The target is an alpha-D-phosphohexomutase C-terminal domain-containing protein from Actinomycetota.

Target sequence: MTGELSVKMDPSDGVLAVDRLRSSPPETIAGRVVAKVEDFKDANLLRLWLDEVGGAGVRLQVRPSGTEPKVKLYGEAVDMETDTLQSLLSALAAIL

Starting binder: DEEIFIYLYGYLDNPVMLKFALKNGFTESEYKNALSLIEKFVMGTGTKSDLKKIISFLEKFAKYNKTIKKFYEKAKKLL

Predicted structure:
């Protein structure tokens, strides 16, 4: 299952929001443990693994757009319902 | 393999690169369409048809930028 969500922000606000998330990642998102944070800094993308790292975990990714006034969020999880994945993306969006 | 698209997207989703592309005969619409196709591979939803379109875009752009040429050559190996 894959999902996406965009949050409208001025570009500078989006950069700051992702920087705060990078600097102080939450311990949980919607009750799920943030198991790992991976920073693809040269590609302007932050990846969070929920529950566990890898294929059995939930992969959330976030990046501020360089060409659009938004922060883009991506989610991927095996055997997860669409509404559940979208709830996790919404929970991540709420802490930007 | 997924990682090349993460880096390619980050390299192209840049106002300096957009301006460079516009200066060299690309339209904003072509550029943003290419970004949208590359984004599918970041999300894990990209198809072989999408990849062929990305390669065509990169081929045209590669003659203006050596970094894009490297991405083009890597993308071709995934076909």
């Amino acid at each position: 299952m894959t999902g996406e969500l965009s949050v409208k922000m001025d570009p500078s606000d989006g950069v700051l929001a992702v920087d705060r998330l990078r600097s102080s990642p939450p311990e949980t998102i919607a009750g799920r443990v943030v198991a790992k944070v991976e920073d693809f800094k040269d590609a302007n993308l932050l990846r969070l693994w929920l529950d566990e790292v890898g294929g059995a975990g939930v992969r959330l990714q976030v990046r501020p757009s360089g060409t659009e006034p938004k922060v883009k969020l991506y989610g991927e999880a095996v055997d997860m319902e669409t509404d559940t994945l979208q709830s996790l993306l919404s929970a991540l969006a709420a802490i930007l | 393999d997924e990682e090349i698209f993460i880096y390619l997207y980050g390299y192209l989703d840049n106002p300096v690169m957009l301006k460079f592309a516009l200066k060299n005969g690309f339209t904003e619409s072509e550029y943003k369409n290419a970004l949208s196709l590359i984004e599918k591979f970041v999300m894990g939803t990209g198809t072989k048809s999408d990849l062929k379109k990305i390669i065509s875009f990169l081929e045209k752009f590669a003659k203006y930028n050596k970094t894009i040429k490297k991405f083009y050559e890597k993308a071709k190996k995934l076909l």

Every structure here is computed rather than measured, as is every verdict on whether a change strengthens, weakens or preserves binding.

## Candidate 1: positions 15 and 43

We begin by changing the binder's Pro15 to Lys and Met43 to Ala. Pro15, in helix 2, grazes the target's Gly66 and Thr67, while Met43, in helix 3, rests against its Glu4 and Tyr74.

The pair is predicted to be helpful and becomes the baseline. Lys15 stays peripheral, and Ala43 keeps only the Tyr74 contact. The binder's Asp13 gains a backbone hydrogen bond to target Gly66, though its Val42 loses one to target Arg59. The binder may settle better, but we cannot credit either change alone.

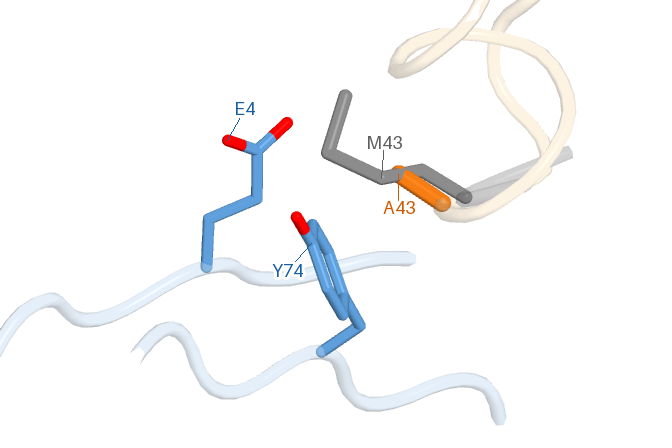
Met43 to Ala beside the target's Glu4 and Tyr74, with the old side chain gray, the new one orange and target residues blue. Dashes in these pictures mark polar contacts in a single prediction; the description keeps to bonds found in a majority of the models.

## Candidate 2: position 35

Next we change Leu35 to Ile in the binder's helix 3, where the leucine just brushes target Thr67.

This is predicted to be harmful, so we keep Leu. Ile35 makes no lasting target contact, and binder Asp13 loses its hydrogen bond to target Ser65 and its backbone bond to Gly66. Branching closer to the backbone may disturb how the binder presents Asp13.

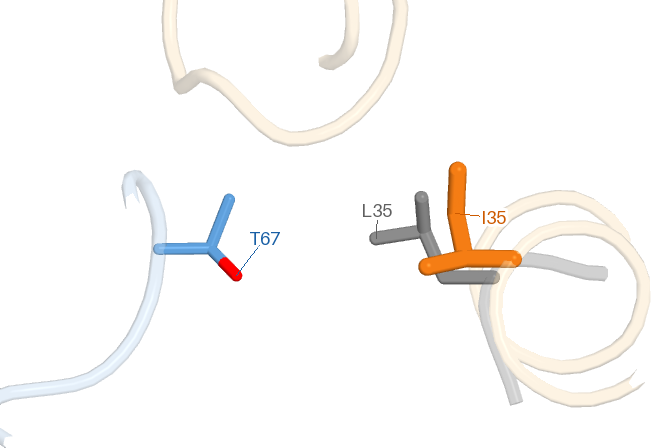
Leu35 to Ile, with target Thr67.

## Candidate 3: position 39

Also in helix 3, we change Glu39 to Asn. The glutamate forms a salt bridge with the target's Lys72, hydrogen-bonds to its Tyr74 and lies near its similarly charged Glu4.

The change is predicted to be very harmful, and the baseline stands. Asn39 hydrogen-bonds to Glu4 and Tyr74, but the salt bridge is gone, and binder Glu3 and Tyr7 leave target Phe40. A short, neutral amide apparently cannot replace the glutamate's charge and reach.

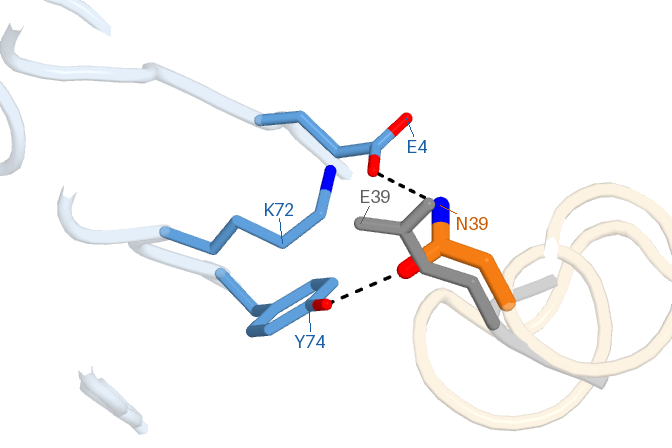
Glu39 to Asn, with the target's Glu4, Lys72 and Tyr74.

## Candidate 4: position 9

In the binder's helix 1, we change Tyr9 to Leu. The tyrosine lies against target Arg63 and hydrogen-bonds to target Lys72.

Leucine is predicted to be helpful, giving us a new baseline. It keeps the Arg63 contact without the hydrogen bond. Binder Val42 regains its backbone bond to target Arg59, and binder Glu39 no longer sits close to target Glu4. A smaller nonpolar side chain may leave Glu39 room for a better position.

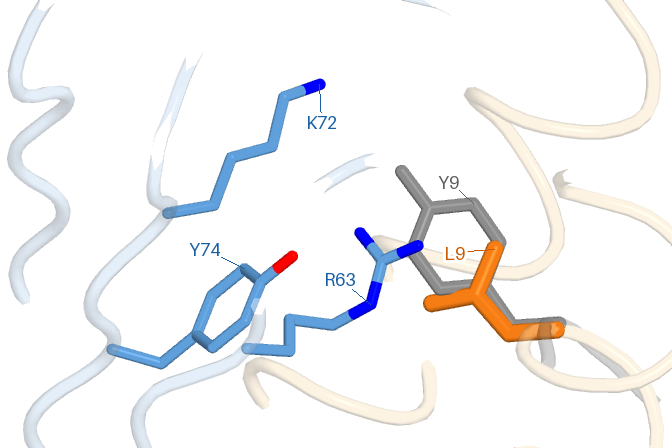
Tyr9 to Leu, with the target's Arg63, Lys72 and Tyr74.

## Candidate 5: positions 3 and 42

Now we change Glu3 to Met and Val42 to Trp. Glu3, in helix 1, leans on target Phe40. Val42, in helix 3, touches target Tyr74, and its backbone hydrogen-bonds to the target's Arg59 and Gln61.

Together they are predicted to be very harmful, and we keep neither. Met3 still meets Phe40, and Trp42 reaches the target's Leu45, Gln61 and Tyr74, but the backbone bonds disappear. Binder Ile6 and Tyr7 also leave Phe40, so the bulky ring may be wedging the surfaces apart.

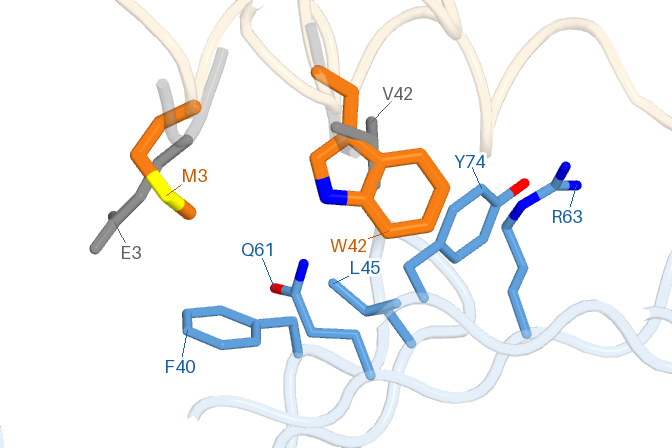
Val42 to Trp and Glu3 to Met, with the target's Phe40, Leu45, Gln61, Arg63 and Tyr74.

## Candidate 6: positions 15 and 39

Here we change the binder's Lys15 to Thr and Glu39 to Trp. Lys15 skims the target's Gly66 and Thr67, while Glu39 bonds with its Lys72 and Tyr74.

This candidate is predicted to be strongly harmful and is dropped. Thr15 remains marginal. Trp39 lies against the target's Arg63 and Lys72, with neither the salt bridge nor the Tyr74 hydrogen bond. Losing the glutamate is the likelier cause, given the result with Asn.

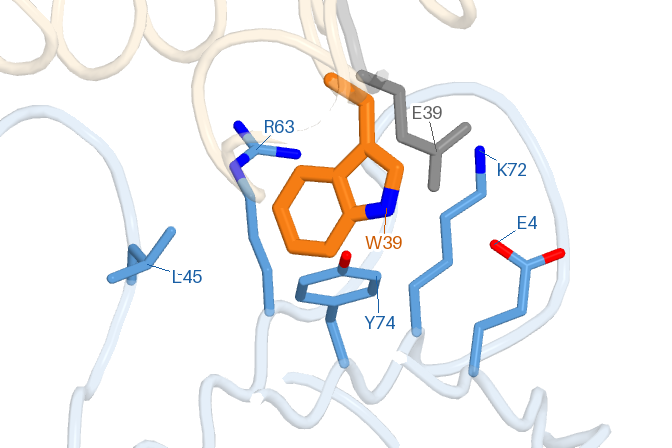
Glu39 to Trp, with the target's Glu4, Leu45, Arg63, Lys72 and Tyr74.

## Candidate 7: positions 7 and 44

We change Tyr7 to Lys and Gly44 to Asp. Tyr7, in helix 1, covers the target's Phe40 and Ala43. Gly44, in the loop after helix 3, makes glancing contact with its Thr2, Arg59 and Glu76.

The combination is predicted to be harmful, leaving the baseline unchanged. Lys7 loses Phe40 and only brushes target Ala43, while Asp44 presses against the negative Glu76. Lost aromatic contact and charge repulsion could both contribute.

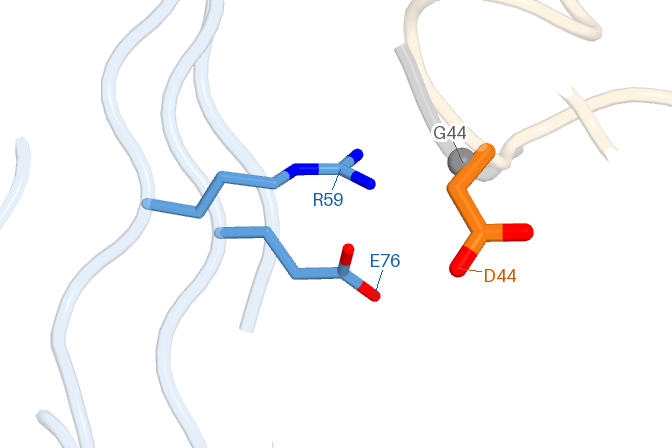
Gly44 to Asp, with the target's Arg59 and Glu76.

## Candidate 8: positions 7 and 10

Within helix 1, we change Tyr7 to Phe and Gly10 to Ile. Tyr7 meets the target's Phe40 and Ala43, and Gly10 lightly touches that same alanine.

These changes are predicted to be very harmful and are discarded. The binder cannot be placed reliably, so we have no contacts to interpret. Isoleucine may be too large for the glycine's space, although the missing tyrosine hydroxyl could also matter.

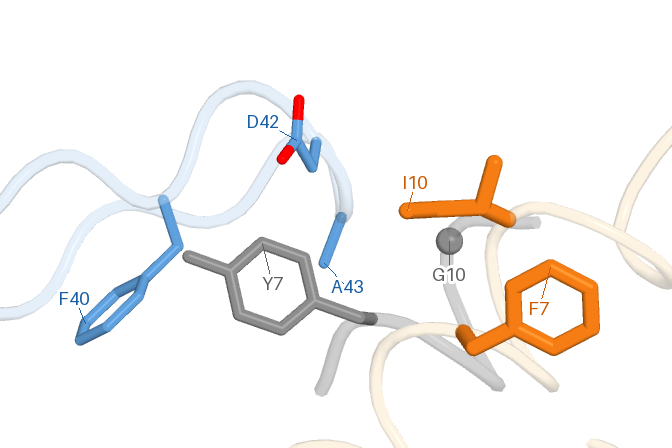
Tyr7 to Phe and Gly10 to Ile, with the target's Phe40, Asp42 and Ala43.

## Candidate 9: positions 39 and 42

In helix 3, we change Glu39 to Val and Val42 to Phe. Both original residues touch target Tyr74. Glu39 also pairs with target Lys72, and the Val42 backbone bonds to the target's Arg59 and Gln61.

Again the pair is predicted to be very harmful, and the baseline holds. No trustworthy arrangement of the complex emerges. Removing the charge at 39 and adding bulk at 42 are both plausible causes.

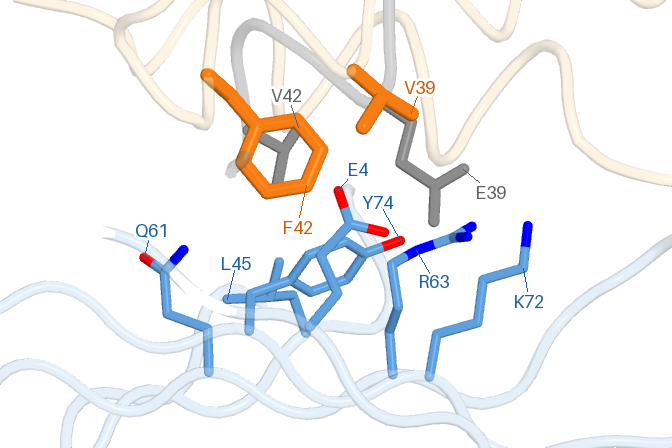
Val42 to Phe and Glu39 to Val, with the target's Glu4, Leu45, Gln61, Arg63, Lys72 and Tyr74.

## Candidate 10: positions 1 and 45

We change Asp1 to Ser and Thr45 to Ser. Asp1, at the binder's tip, has no regular partner on the target, while Thr45, in the loop after helix 3, touches target Thr2.

This pair is predicted to be helpful, and we carry both forward. Ser1 stays free, and Ser45 keeps the Thr2 contact. Binder Asp13 gains contact with target Arg63. The backbone of binder Ala43 now hydrogen-bonds to target Arg59, which loses its salt bridge with binder Glu2. A smaller loop residue may allow a closer fit, but the contributions cannot be separated.

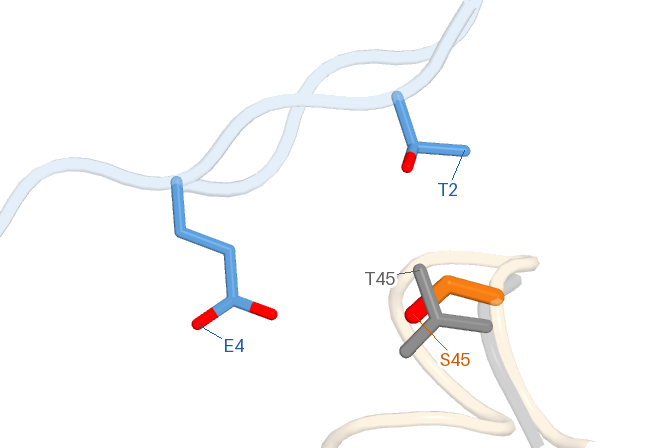
Thr45 to Ser, with the target's Thr2 and Glu4.

## Candidate 11: positions 9 and 10

Back in helix 1, we change Leu9 to Glu and Gly10 to Ala. Leu9 rests on target Arg63, and Gly10 grazes target Ala43.

The result is predicted to be harmful, so both are set aside. Ala10 sits against that alanine, and Glu9 forms a salt bridge with Arg63 and a hydrogen bond to target Tyr74. However, binder Glu39 loses the salt bridge it makes with Arg63 in this baseline and lies near target Glu4 again. The two binder glutamates may be competing.

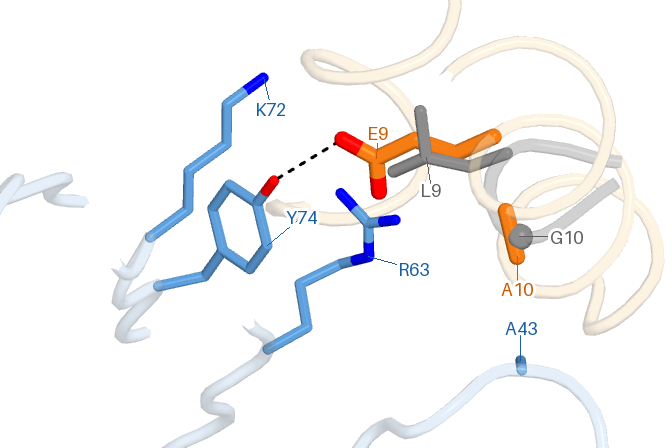
Leu9 to Glu and Gly10 to Ala, with the target's Ala43, Arg63, Lys72 and Tyr74.

## Candidate 12: positions 9 and 43

This time we combine Leu9 to Glu with Ala43 to Ile. Leu9 contacts target Arg63. The binder's Ala43 touches the target's Glu4 and Tyr74 and bonds through its backbone to Arg59.

This too is predicted to be harmful and is not kept. Ile43 retains those contacts and adds target Thr2. Glu9 again takes Arg63 from binder Glu39, which again lies near Glu4. The repetition points toward Glu9, though it is never tested alone.

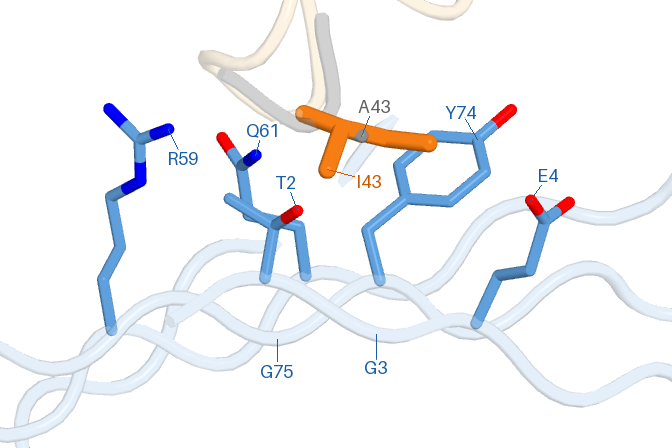
Ala43 to Ile, with the target's Thr2, Gly3, Glu4, Arg59, Gln61, Tyr74 and Gly75.

## Candidate 13: positions 13 and 44

In the binder's loops, we change Asp13 to Gln and Gly44 to Tyr. Asp13 forms a salt bridge with target Arg63 and hydrogen-bonds to the target's Ser65, Gly66 and Thr67. Gly44 skims its Thr2, Arg59 and Glu76.

The changes are predicted to be severely harmful, and we retain the baseline. The position of the binder becomes uncertain. A longer, neutral glutamine probably cannot reproduce the aspartate's network, and tyrosine may crowd the other site.

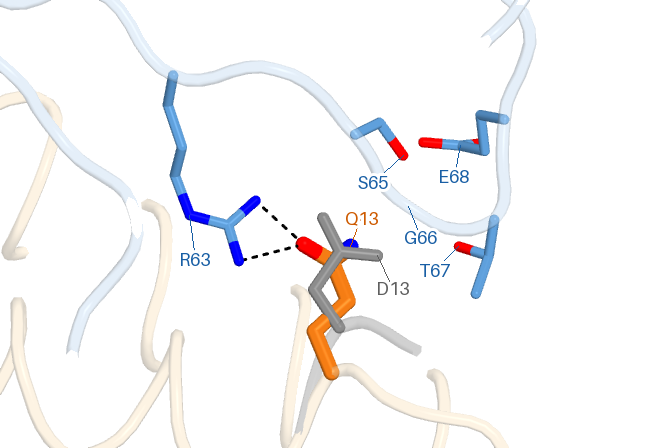
Asp13 to Gln, with the target's Arg63, Ser65, Gly66, Thr67 and Glu68.

## Candidate 14: positions 2 and 44

We change Glu2 to Met and Gly44 to Glu. Glu2, in helix 1, now has no stable target contact, and Gly44 lies lightly against the target's Thr2, Arg59 and Glu76.

The candidate is predicted to be harmful and is left behind. Met2 finds no partner. Glu44 forms a salt bridge with Arg59 but also approaches the negative Glu76. Binder Ala43 loses its backbone bond to Arg59, and binder Ser45 leaves Thr2. The new salt bridge seems not to repay the repulsion and lost contacts.

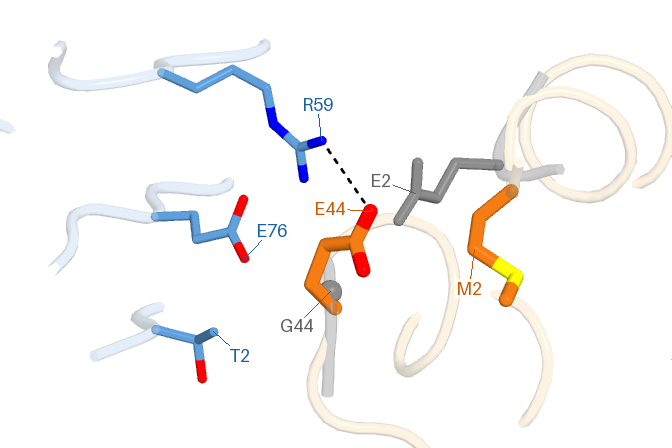
Gly44 to Glu and Glu2 to Met, with the target's Thr2, Arg59 and Glu76.

## Candidate 15: position 15

In helix 2, we change Lys15 to Arg. The lysine only brushes the target's Gly66 and Thr67.

The swap is predicted to be harmless but brings no gain, so Lys stays. Arg15 makes the same faint contacts, while binder Ala43 loses touch with target Glu4. This edge position probably accommodates either long, positive side chain.

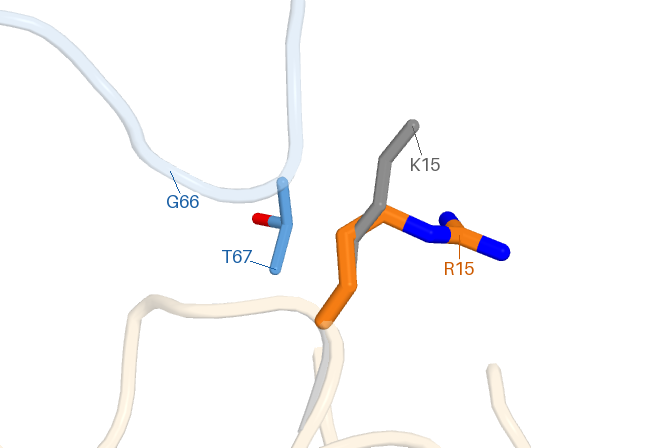
Lys15 to Arg, with the target's Gly66 and Thr67.

## Candidate 16: positions 39 and 42

We change the binder's Glu39 to Asp and Val42 to Gln. Glu39 forms salt bridges with the target's Arg63 and Lys72. Val42 touches its Tyr74 and makes backbone bonds to its Arg59 and Gln61.

The pair is predicted to be very harmful, so the baseline remains. Asp39 keeps Lys72 and a hydrogen bond to Tyr74, but loses Arg63 and sits near target Glu4. Gln42 only hydrogen-bonds to Gln61. Shorter reach at 39 and lost nonpolar contact at 42 may both count.

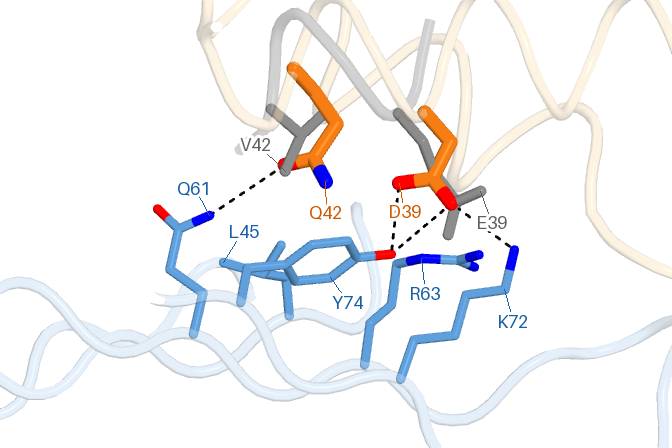
Glu39 to Asp and Val42 to Gln, with the target's Leu45, Gln61, Arg63, Lys72 and Tyr74.

## Candidate 17: position 2

We change Glu2 to Asp in helix 1, where the glutamate has no consistent target partner.

This is predicted to be harmless, with no clear benefit, and we keep Glu. Asp2 gains a salt bridge with target Arg59, but such a pairing at the rim may be worth little in competition with water.

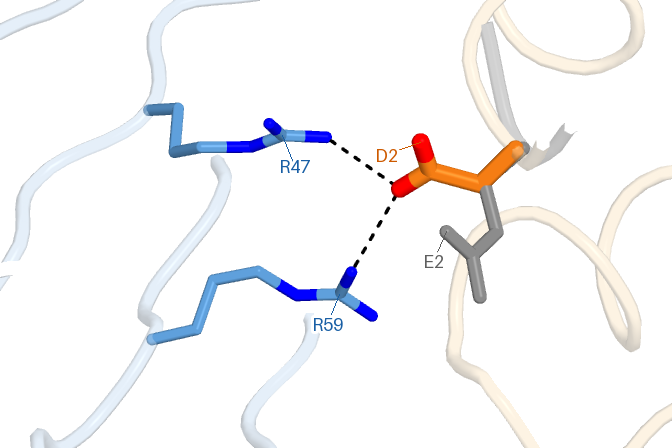
Glu2 to Asp, with the target's Arg47 and Arg59.

## What this target wants

The best design is candidate 10, which carries Asp1 to Ser, Tyr9 to Leu, Pro15 to Lys, Met43 to Ala and Thr45 to Ser. It is predicted to bind far better than the start, with a confidently modelled interface.

Final binder: SEEIFIYLLGYLDNKVMLKFALKNGFTESEYKNALSLIEKFVAGSGTKSDLKKIISFLEKFAKYNKTIKKFYEKAKKLL

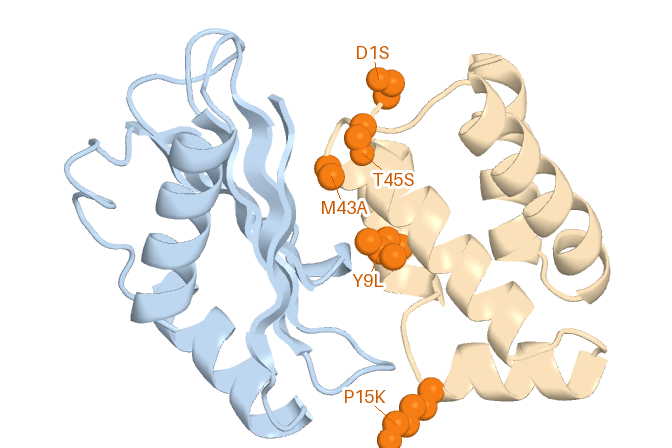
The final complex, with the target pale blue, the binder pale orange and side chains that differ from the start as orange spheres.

The predictions favor two acidic anchors on the binder. Asp13 engages the target's Arg63 and its loop from Ser65 to Thr67, while Glu39 reaches its Arg63, Lys72 and Tyr74. Of the two, only Glu39 is tested by a lone change.

Around these anchors, they favor close, largely nonpolar contact. Binder Glu3, Ile6 and Tyr7 gather around target Phe40, and binder Leu9 and Leu18 meet target Arg63 and Thr67, respectively. The binder's compact Val42 and Ala43 lie against target Tyr74, with their backbones bonded to Arg59. Leucine is preferred to isoleucine at binder position 35, glycine remains favored at 10 and 44, and positions 2 and 15 tolerate conservative swaps.

The predictions argue against bulk at binder positions 10, 42 and 44, an acid at 44 beside target Glu76, and an acid at 9 competing with Glu39, although these warnings all come from paired changes. Above all, they favor preserving the existing network over adding a salt bridge that disturbs it.